A phenylalanine on a loop near the amino terminus of the target, phosphoheptose isomerase, marked the site in this study. Nonpolar side chains lay around it, and beyond them ran a more polar stretch of histidines, tyrosines and glutamates. The binder was a helical miniprotein of 84 residues.

Target sequence: MQNPNFIQVTNPDGTRGSVKLPHGITNYLIDIDGTICDDIPNEEPERIPKAMEIAGAKEKINSYYEAGHIITFFTSRLESTREITEKWLNDHGFKYHQMIMNKPRGGNYHLIDDKPVVATQFVNWESL

Starting binder: SKKEKEEKELKEFKEELEKKRKDFEDYKKKGKKKYIQDLEQLLIEIQAAYAQYRDVVLKDPELYNEKEKLINEIKELIRKLRKQ

Computed backbone of the complex, before any changes:
Amino acid sequence: MQNPNFIQVTNPDGTRGSVKLPHGITNYLIDIDGTICDDIPNEEPERIPKAMEIAGAKEKINSYYEAGHIITFFTSRLESTREITEKWLNDHGFKYHQMIMNKPRGGNYHLIDDKPVVATQFVNWESL
Amino acid sequence: SKKEKEEKELKEFKEELEKKRKDFEDYKKKGKKKYIQDLEQLLIEIQAAYAQYRDVVLKDPELYNEKEKLINEIKELIRKLRKQ
């Protein structure tokens, strides 16, 4: 059995369960538009290269990254804009592990999961 | 002693990172789009290993940079595989 840096889980019925991240490591899912940069609608992808950073985003997110947390951007941007989005992230010095595109548009998200969930409605990075 | 514990932890992380590099090289040889999810998992495993040894790895810039280099190589392979 491989020994990844995840915690093995055994279900109550004795079967193998899904692995868990080590205690204390946060699995961050972080929005892009309106959260780390200007809010750019999917209809205007040509604005992506020129997007301005939101104050404090890079510093805070990179501090989470340096603390050992998993950084995944979770965006309503379309897969067709993945390359220009990743270029923008890299050009601006954001550290991250993954990016998940095609998050359903419209907000009003309600996350249901059997693992602990913390949800933050973003206002500004200074308060985080 | 504290020094001996830090040296042991640093050695342990170096061994973990080398195992992850070997896994990456194996996926690179395979070079198939179907392994993108395995590569994404490998990124998370590297970060979890770093988190376990964070205090000592941050004191060794060369080792920290080696970890970051591997992460970036994995991300670049994923990018290439997505374009196939």
């Amino acid at each position: 059995m491989q020994n990844p840096n995840f915690i093995q889980v055994t279900n109550p019925d004795g079967t193998r369960g899904s692995v868990k991240l080590p205690h204390g490591i946060t699995n961050y899912l972080i929005d892009i538009d309106g959260t780390i940069c200007d809010d750019i609608p999917n209809e205007e992808p040509e604005r992506i290269p020129k997007a301005m950073e939101i104050a404090g985003a890079k510093e805070k997110i990179n501090s989470y990254y340096e603390a050992g947390h998993i950084i995944t951007f979770f965006t309503s941007r379309l897969e067709s804009t993945r390359e220009i989005t990743e270029k923008w992230l890299n050009d601006h010095g954001f550290k991250y592990h993954q990016m998940i595109m095609n998050k359903p548009r419209g907000g009003n998200y309600h996350l249901i999961d059997d693992k602990p969930v913390v949800a933050t409605q973003f206002v500004n990075w200074e308060s985080l | 002693s504290k020094k001996e514990k830090e040296e042991k932890e640093l050695k342990e992380f170096k061994e973990e990172l080398e195992k992850k590099r070997k896994d990456f090289e194996d996926y690179k040889k395979k070079g198939k789009k179907k392994y993108i999810q395995d590569l994404e998992q490998l990124l998370i495993e590297i970060q979890a290993a770093y988190a376990q040894y964070r205090d000592v790895v941050l004191k060794d810039p060369e080792l920290y940079n080696e970890k970051e280099k591997l992460i970036n190589e994995i991300k670049e392979l994923i990018r290439k595989l997505r374009k196939q």

Nothing here was measured: structures and effects on binding alike were predicted by computation.

At the start, the binder's second helix lay across target Phe6, Ile25, Gly68 and Ile70. Its third helix met target Tyr65, Tyr96 and Glu86, and its first reached target Asn5. Every edit was made in the binder, and each mutant was built from the running best and compared with it.

## Lys20Asp, Lys67Arg and Lys83Ile

The mutant combining Lys20Asp, Lys67Arg and Lys83Ile scored far below the starting design and was discarded. Binder Lys20 had hydrogen-bonded to target Asn5, while on the third helix Lys67 had grazed target Tyr65 and Lys83 had formed a salt bridge with target Glu83. Isoleucine cannot keep such an ion pair, but the mutant could not be placed reliably, and no single edit could be blamed.

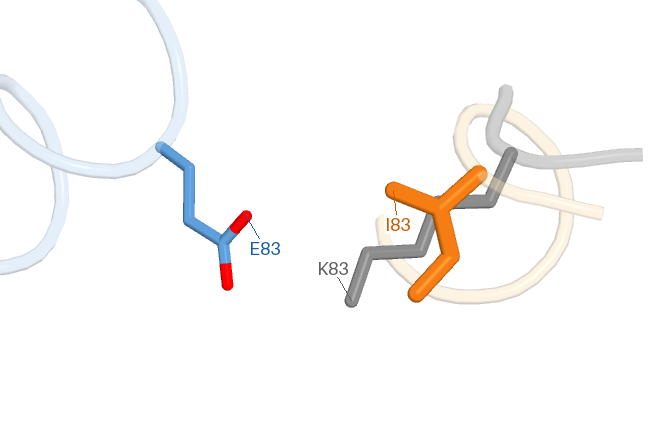
Lys83Ile beside target Glu83, with the old side chain in gray, the new one in orange and the target residue in blue. Here and below, any dashes link polar atoms that lie close in one sampled model; only those that persist from model to model count as bonds in the text.

## Glu68Asp

Glu68Asp gave a poorer predicted binder and was not kept. From the third helix, Glu68 had rested against target Tyr65 and hydrogen-bonded to it, whereas aspartate hardly reached it. With the charge unchanged, the loss probably came from shortening the side chain by a methylene group.

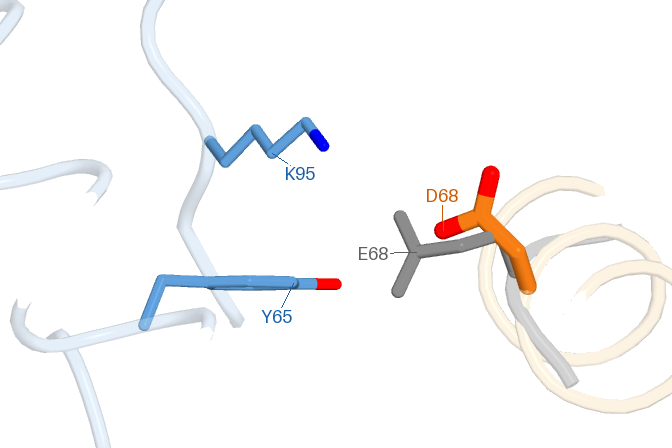
Glu68Asp with target Tyr65 and Lys95.

## Gln47Tyr

With Gln47Tyr, the design was far less likely to bind, by the model. Gln47, on the second helix, had hydrogen-bonded to target His97 and the backbone of target Tyr65 and His69, while lying against Gly68 and Ile70. The mutant had no dependable binding geometry, which suggested that a rigid ring could not replace a slim amide that both donates and accepts hydrogen bonds. Glutamine stayed.

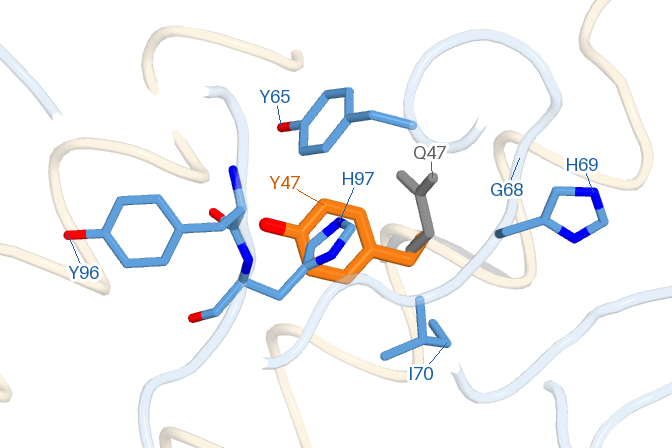
Gln47Tyr laid onto the earlier design's pose, among target Tyr65, His69, Ile70 and His97.

## Gln47Thr

Gln47Thr scored below the running best and was dropped. Its position on the target was uncertain. Threonine is polar but short, and presumably could not span the distance from target His97 to the backbone of Tyr65 and His69 as glutamine had.

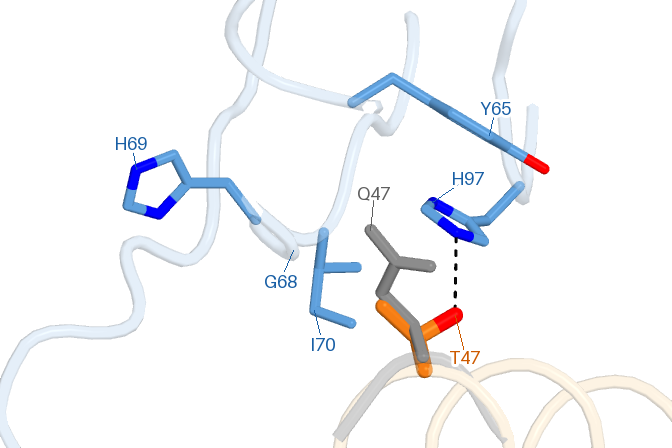
Gln47Thr with target Tyr65, Gly68, His69 and His97.

## Glu45Leu and Glu68Val

Together, Glu45Leu and Glu68Val made a much poorer predicted binder, and neither was retained. Binder Glu45 had leaned on target Phe6, and binder Glu68 had hydrogen-bonded to target Tyr65. No convincing complex emerged. Valine cannot form that bond, an explanation consistent with Glu68Asp, although the leucine may also have contributed.

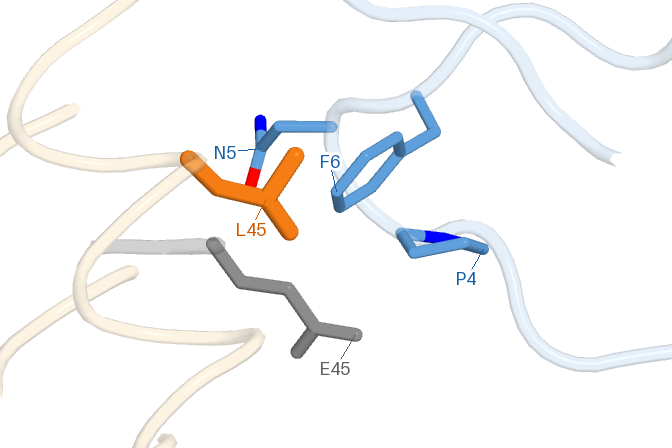
Glu45Leu superimposed on the earlier design's pose, near target Pro4, Asn5 and Phe6.

## Ile44Leu

The Ile44Leu mutant was more likely to bind, by the model, and became the running best. Isoleucine at this second-helix position had sat against target Phe6, Ile70 and Gln98. Leucine kept those partners and added target His97. The two side chains are isomers, so the gain plausibly reflected shape, with the branch moved farther from the backbone, or leucine's greater preference for helices.

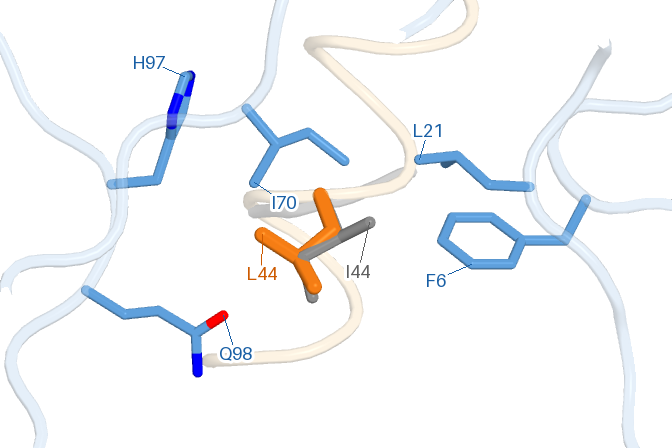
Ile44Leu among target Phe6, Ile70, His97 and Gln98.

## Glu40Asp, Leu43Tyr and Arg82Asp

Glu40Asp, Leu43Tyr and Arg82Asp jointly scored far below the running best and were set aside. Binder Glu40 and Leu43 had only brushed target Gln98 and His97, respectively, and the binder's Arg82 had lain close to the target's own Arg82. Reversing that charge might have relieved repulsion, yet the model found no clear placement. Any benefit could have been masked by the other edits, such as the bulky tyrosine.

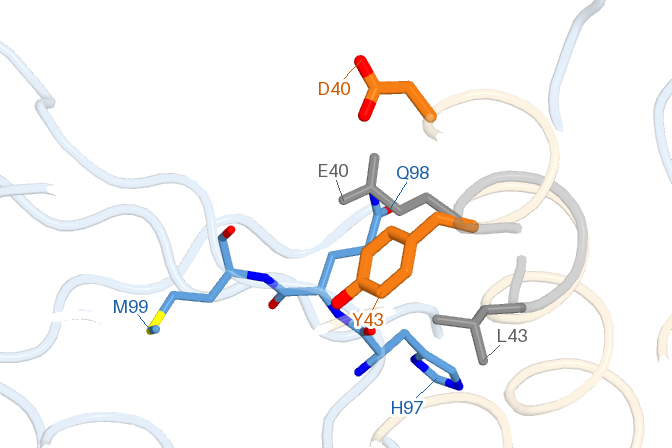
Glu40Asp and Leu43Tyr laid onto the earlier design's pose, beside target His97, Gln98 and Met99.

## Tyr50Leu

Tyr50Leu left the design much less likely to bind, by the model, so tyrosine remained. From the second helix, it had covered target Glu66 and Gly68 and hydrogen-bonded to the Glu66 backbone. The mutant lacked a trustworthy pose. Glycine leaves the main chain exposed to a flat ring, and leucine probably failed to replace either that fit or the hydroxyl's bond.

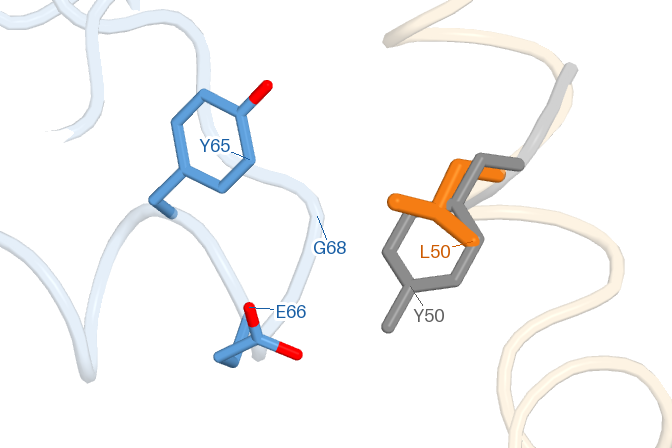
Tyr50Leu overlaid on the earlier design's pose, with target Tyr65, Glu66 and Gly68.

## Glu16Phe and Lys75Met

Pairing Glu16Phe with Lys75Met produced a better predicted binder, and both were carried forward. Position 16, on the first helix, only skimmed target Asn5 before and after. On the third helix, Met75 still lay against target Tyr96 but gave up lysine's hydrogen bond to its backbone. Binder Arg79 gained a hydrogen bond to that tyrosine and contact with target Glu86.

Some interactions disappeared, including the bond from binder Lys20 to target Asn5. Methionine may have suited its aromatic neighbour, but neither edit was tested alone.

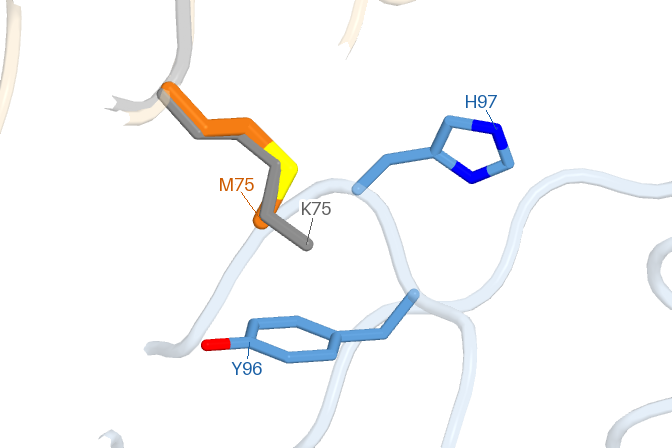
Lys75Met beside target Tyr96 and His97.

## Leu58Lys

Leu58Lys scored about level with the running best and was not adopted. Neither side chain made lasting contact with the target from this part of the second helix. Elsewhere, binder Phe16 met target Met1 and binder Met75 met target His97, while binder Tyr50 lost its packing against target Glu66, with no evident net effect.

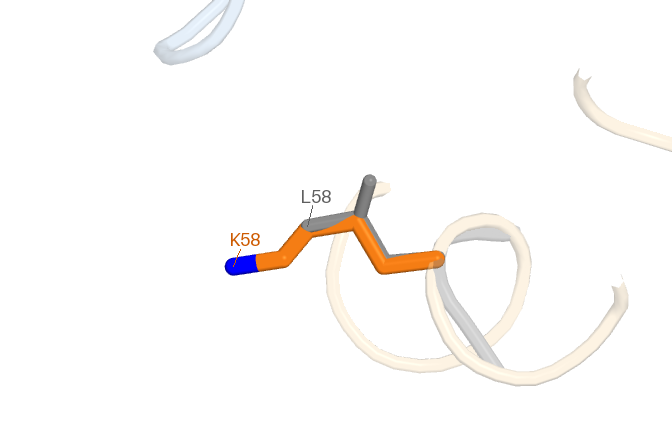
Leu58Lys, with no target residue near enough to be drawn.

## Ala48Ile

Ala48Ile scored above the running best and replaced it. Alanine, on the second helix, had scarcely reached target Asn5 and Ile25. Isoleucine nestled among target Asn5, Phe6, Leu21, Pro22 and Ile25, apparently filling a largely nonpolar hollow that a methyl group had left open. Binder Phe16 and Ala49 also settled against target Pro4, and binder Glu12 against target Met1.

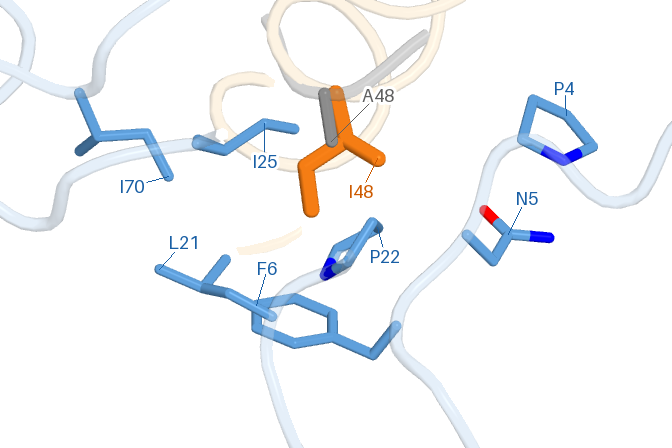
Ala48Ile among target Asn5, Phe6, Leu21, Pro22 and Ile25.

## Gln47Thr revisited

Tried on the new running best, Gln47Thr again gave a poorer predicted binder and was rejected. This time the contacts could be read. Threonine kept the hydrogen bond and packing with target His97 but lost the bonds to the backbone of target Tyr65 and His69, along with contact at Gly68. This supported the inference that the position needed reach as well as polarity.

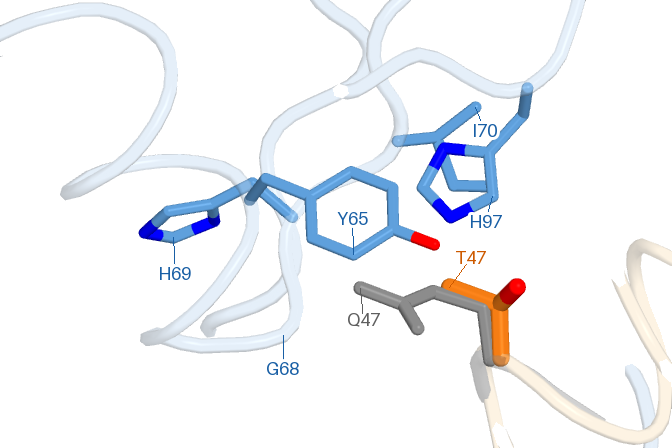
Gln47Thr beside target Tyr65, Gly68, His69 and His97.

## Ile48Trp, Ala49Leu and Tyr53Gln

A mutant bearing Ile48Trp, Ala49Leu and Tyr53Gln was far less likely to bind, by the model, and went no further. Binder Ile48 had occupied the hollow beside target Phe6, with binder Ala49 against target Pro4 and binder Tyr53 lightly touching target Met1 and Pro4. No reliable arrangement replaced these contacts. Enlarging adjacent side chains may have overcrowded the target's amino-terminal loop, though the edits' effects were not separated.

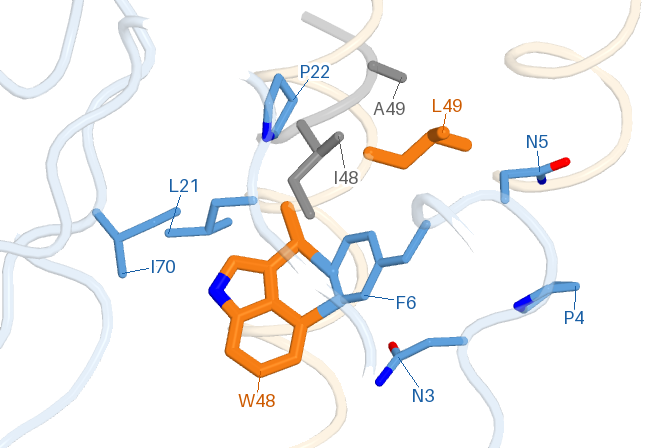
Ile48Trp and Ala49Leu with target Pro4, Phe6, Leu21 and Pro22.

## Phe16Thr, Gln47Leu and Tyr53Phe

The combination of Phe16Thr, Gln47Leu and Tyr53Phe scored far below the running best, which stood. Binder Phe16 had rested on target Met1 and Pro4, with binder Tyr53 at their fringe, and the mutant could not be positioned with confidence. Leucine's side chain cannot make any of Gln47's hydrogen bonds, and the earlier single edits there made it the likeliest cause, though not a proven one.

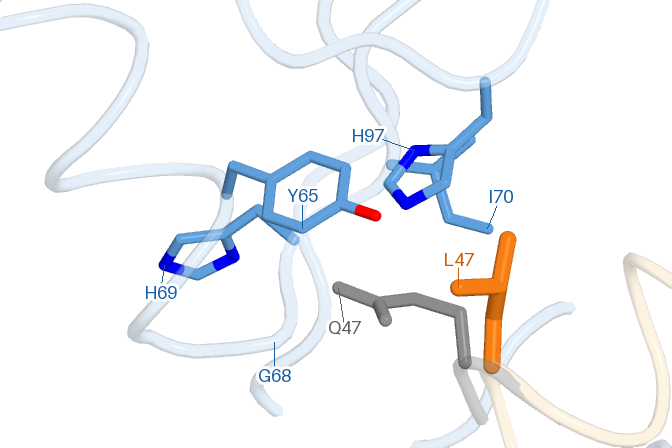
Gln47Leu among target Tyr65, His69, Ile70 and His97.

## Glu40Asp, Arg79Lys and Arg82Val

Glu40Asp, Arg79Lys and Arg82Val yielded a far poorer predicted binder and were abandoned. Binder Arg79 had formed a salt bridge with target Glu86 and a hydrogen bond with target Tyr96, while binder Glu40 had been marginal at target Gln98. Lysine preserved the positive charge, and valine removed a like charge near target Arg82, yet no credible complex resulted. The contacts did not explain so large a loss.

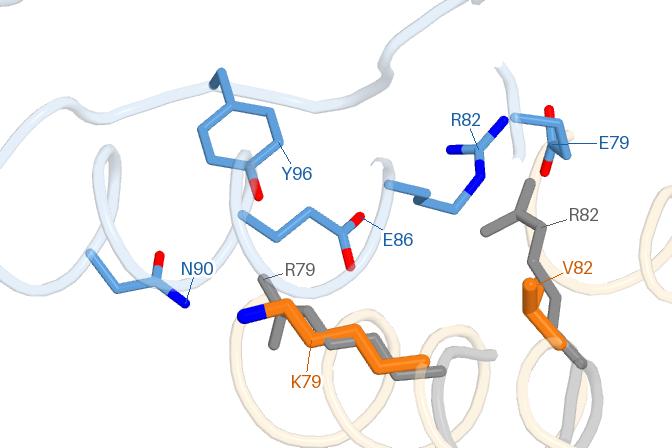
Arg79Lys and Arg82Val laid onto the earlier design's pose, facing target Arg82, Glu86 and Tyr96.

## Glu40Gln, Ile48Val and Ile71Met

With Glu40Gln, Ile48Val and Ile71Met, the design was about as likely to bind as before, by the model, and the running best was unchanged. Binder positions 40 and 71 stayed peripheral, near target Gln98 and Tyr65, respectively. Valine kept isoleucine's partners except target Leu21, suggesting that the hollow tolerated a somewhat smaller branched side chain, at least in this combination.

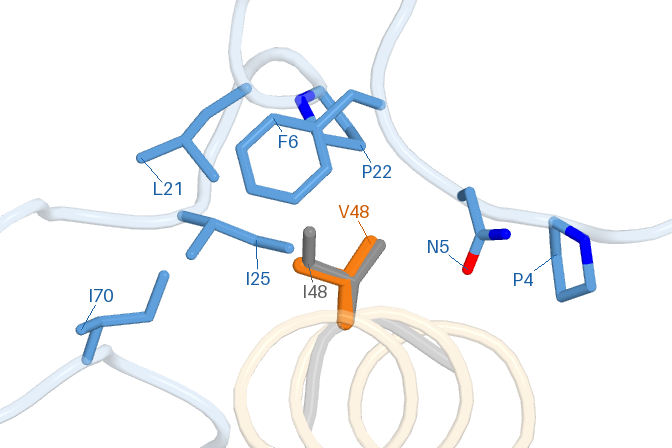
Ile48Val with target Phe6, Leu21, Pro22 and Ile25.

## Leu58Lys revisited

Leu58Lys, repeated on the current design, was neither a better nor a poorer predicted binder and was left out. Leucine had just reached target Glu66, whereas lysine lay against it and hydrogen-bonded to its backbone. However, binder Glu12 parted from target Met1, and binder Ala49 and Gln52 from target Pro4. A gain at one edge may have been offset at another.

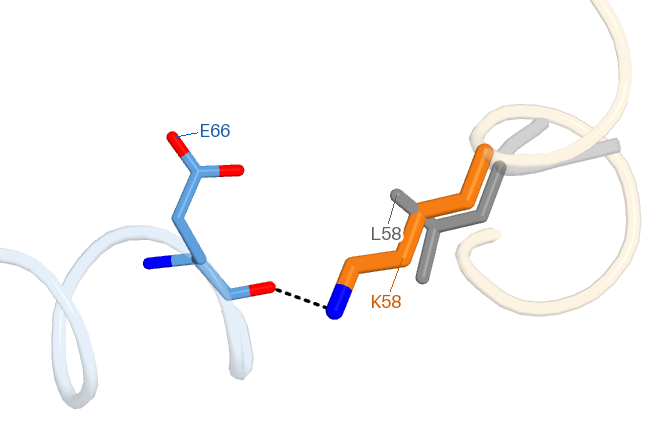
Leu58Lys beside target Glu66.

## Leu44Ile, Arg54Ile and Leu58Lys

The mutant with Leu44Ile, Arg54Ile and Leu58Lys scored above the running best and took its place. Binder position 44 still met target Phe6 and Ile70, binder position 54 still met target Ala67, and Lys58 hydrogen-bonded to the backbone of target Glu66.

Isoleucine may have suited the small, nonpolar alanine better than arginine did, and removing Arg54 may have spared Lys58 a like charge one helical turn away. Leu58Lys alone had made no clear difference, and the other edits were not isolated here, so the credit belonged to the set.

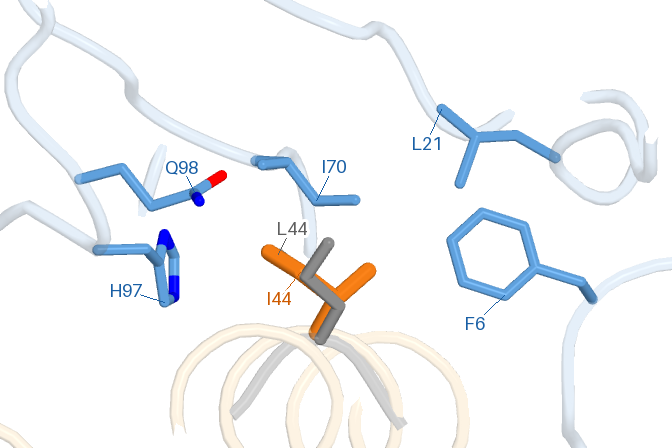
Leu44Ile among target Phe6, Leu21, Ile70 and His97.

## Arg79Gly

Arg79Gly scored about the same as the running best and was not taken up. Glycine held no persistent contact, giving up arginine's salt bridge to target Glu86 and hydrogen bond to target Tyr96. The contacts did not account for this tolerance, although ion pairs exposed to water often contribute little.

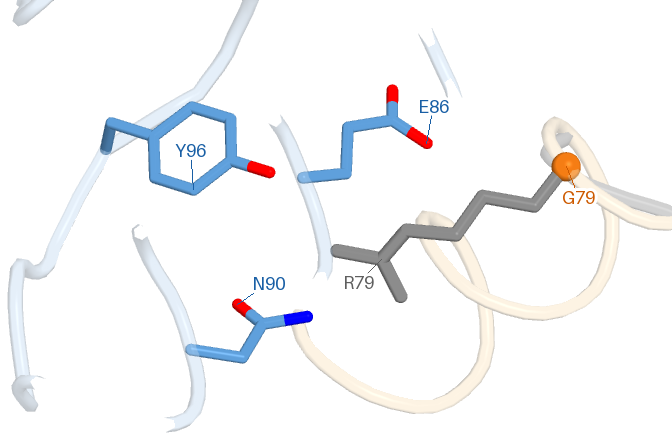
Arg79Gly with target Glu86, Asn90 and Tyr96.

## The resulting design

The overall best was the mutant made by Leu44Ile, Arg54Ile and Leu58Lys. It was a far better predicted binder than the start, with a confidently modelled interface. It carried Glu16Phe, Ala48Ile, Arg54Ile, Leu58Lys and Lys75Met, position 44 having returned to isoleucine.

Final binder: SKKEKEEKELKEFKEFLEKKRKDFEDYKKKGKKKYIQDLEQLLIEIQIAYAQYIDVVKKDPELYNEKEKLINEIMELIRKLRKQ

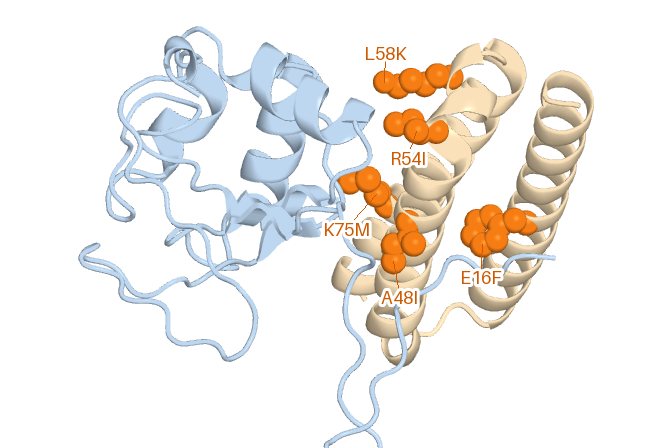
The whole final complex, with the target in pale blue, the binder in pale orange and side chains that differ from the start as orange spheres.

The predictions favored an interface carried mainly by the binder's second helix. Around target Phe6, they preferred medium-sized aliphatic side chains: leucine or isoleucine at binder position 44, and isoleucine or perhaps valine at 48. Along target Tyr65 to His69, they preferred hydrogen-bonding groups with sufficient reach, supplied by binder Gln47, Tyr50 and, from the third helix, Glu68. Binder Phe16 with Met75, and Ile54 with Lys58 and Ile44, were favored only as groups, while the salt bridge from binder Arg79 appeared dispensable.

The predictions argued against replacing binder Gln47, exchanging Tyr50 for leucine or shortening Glu68 and, less certainly, against crowding positions 48 and 49 with large side chains.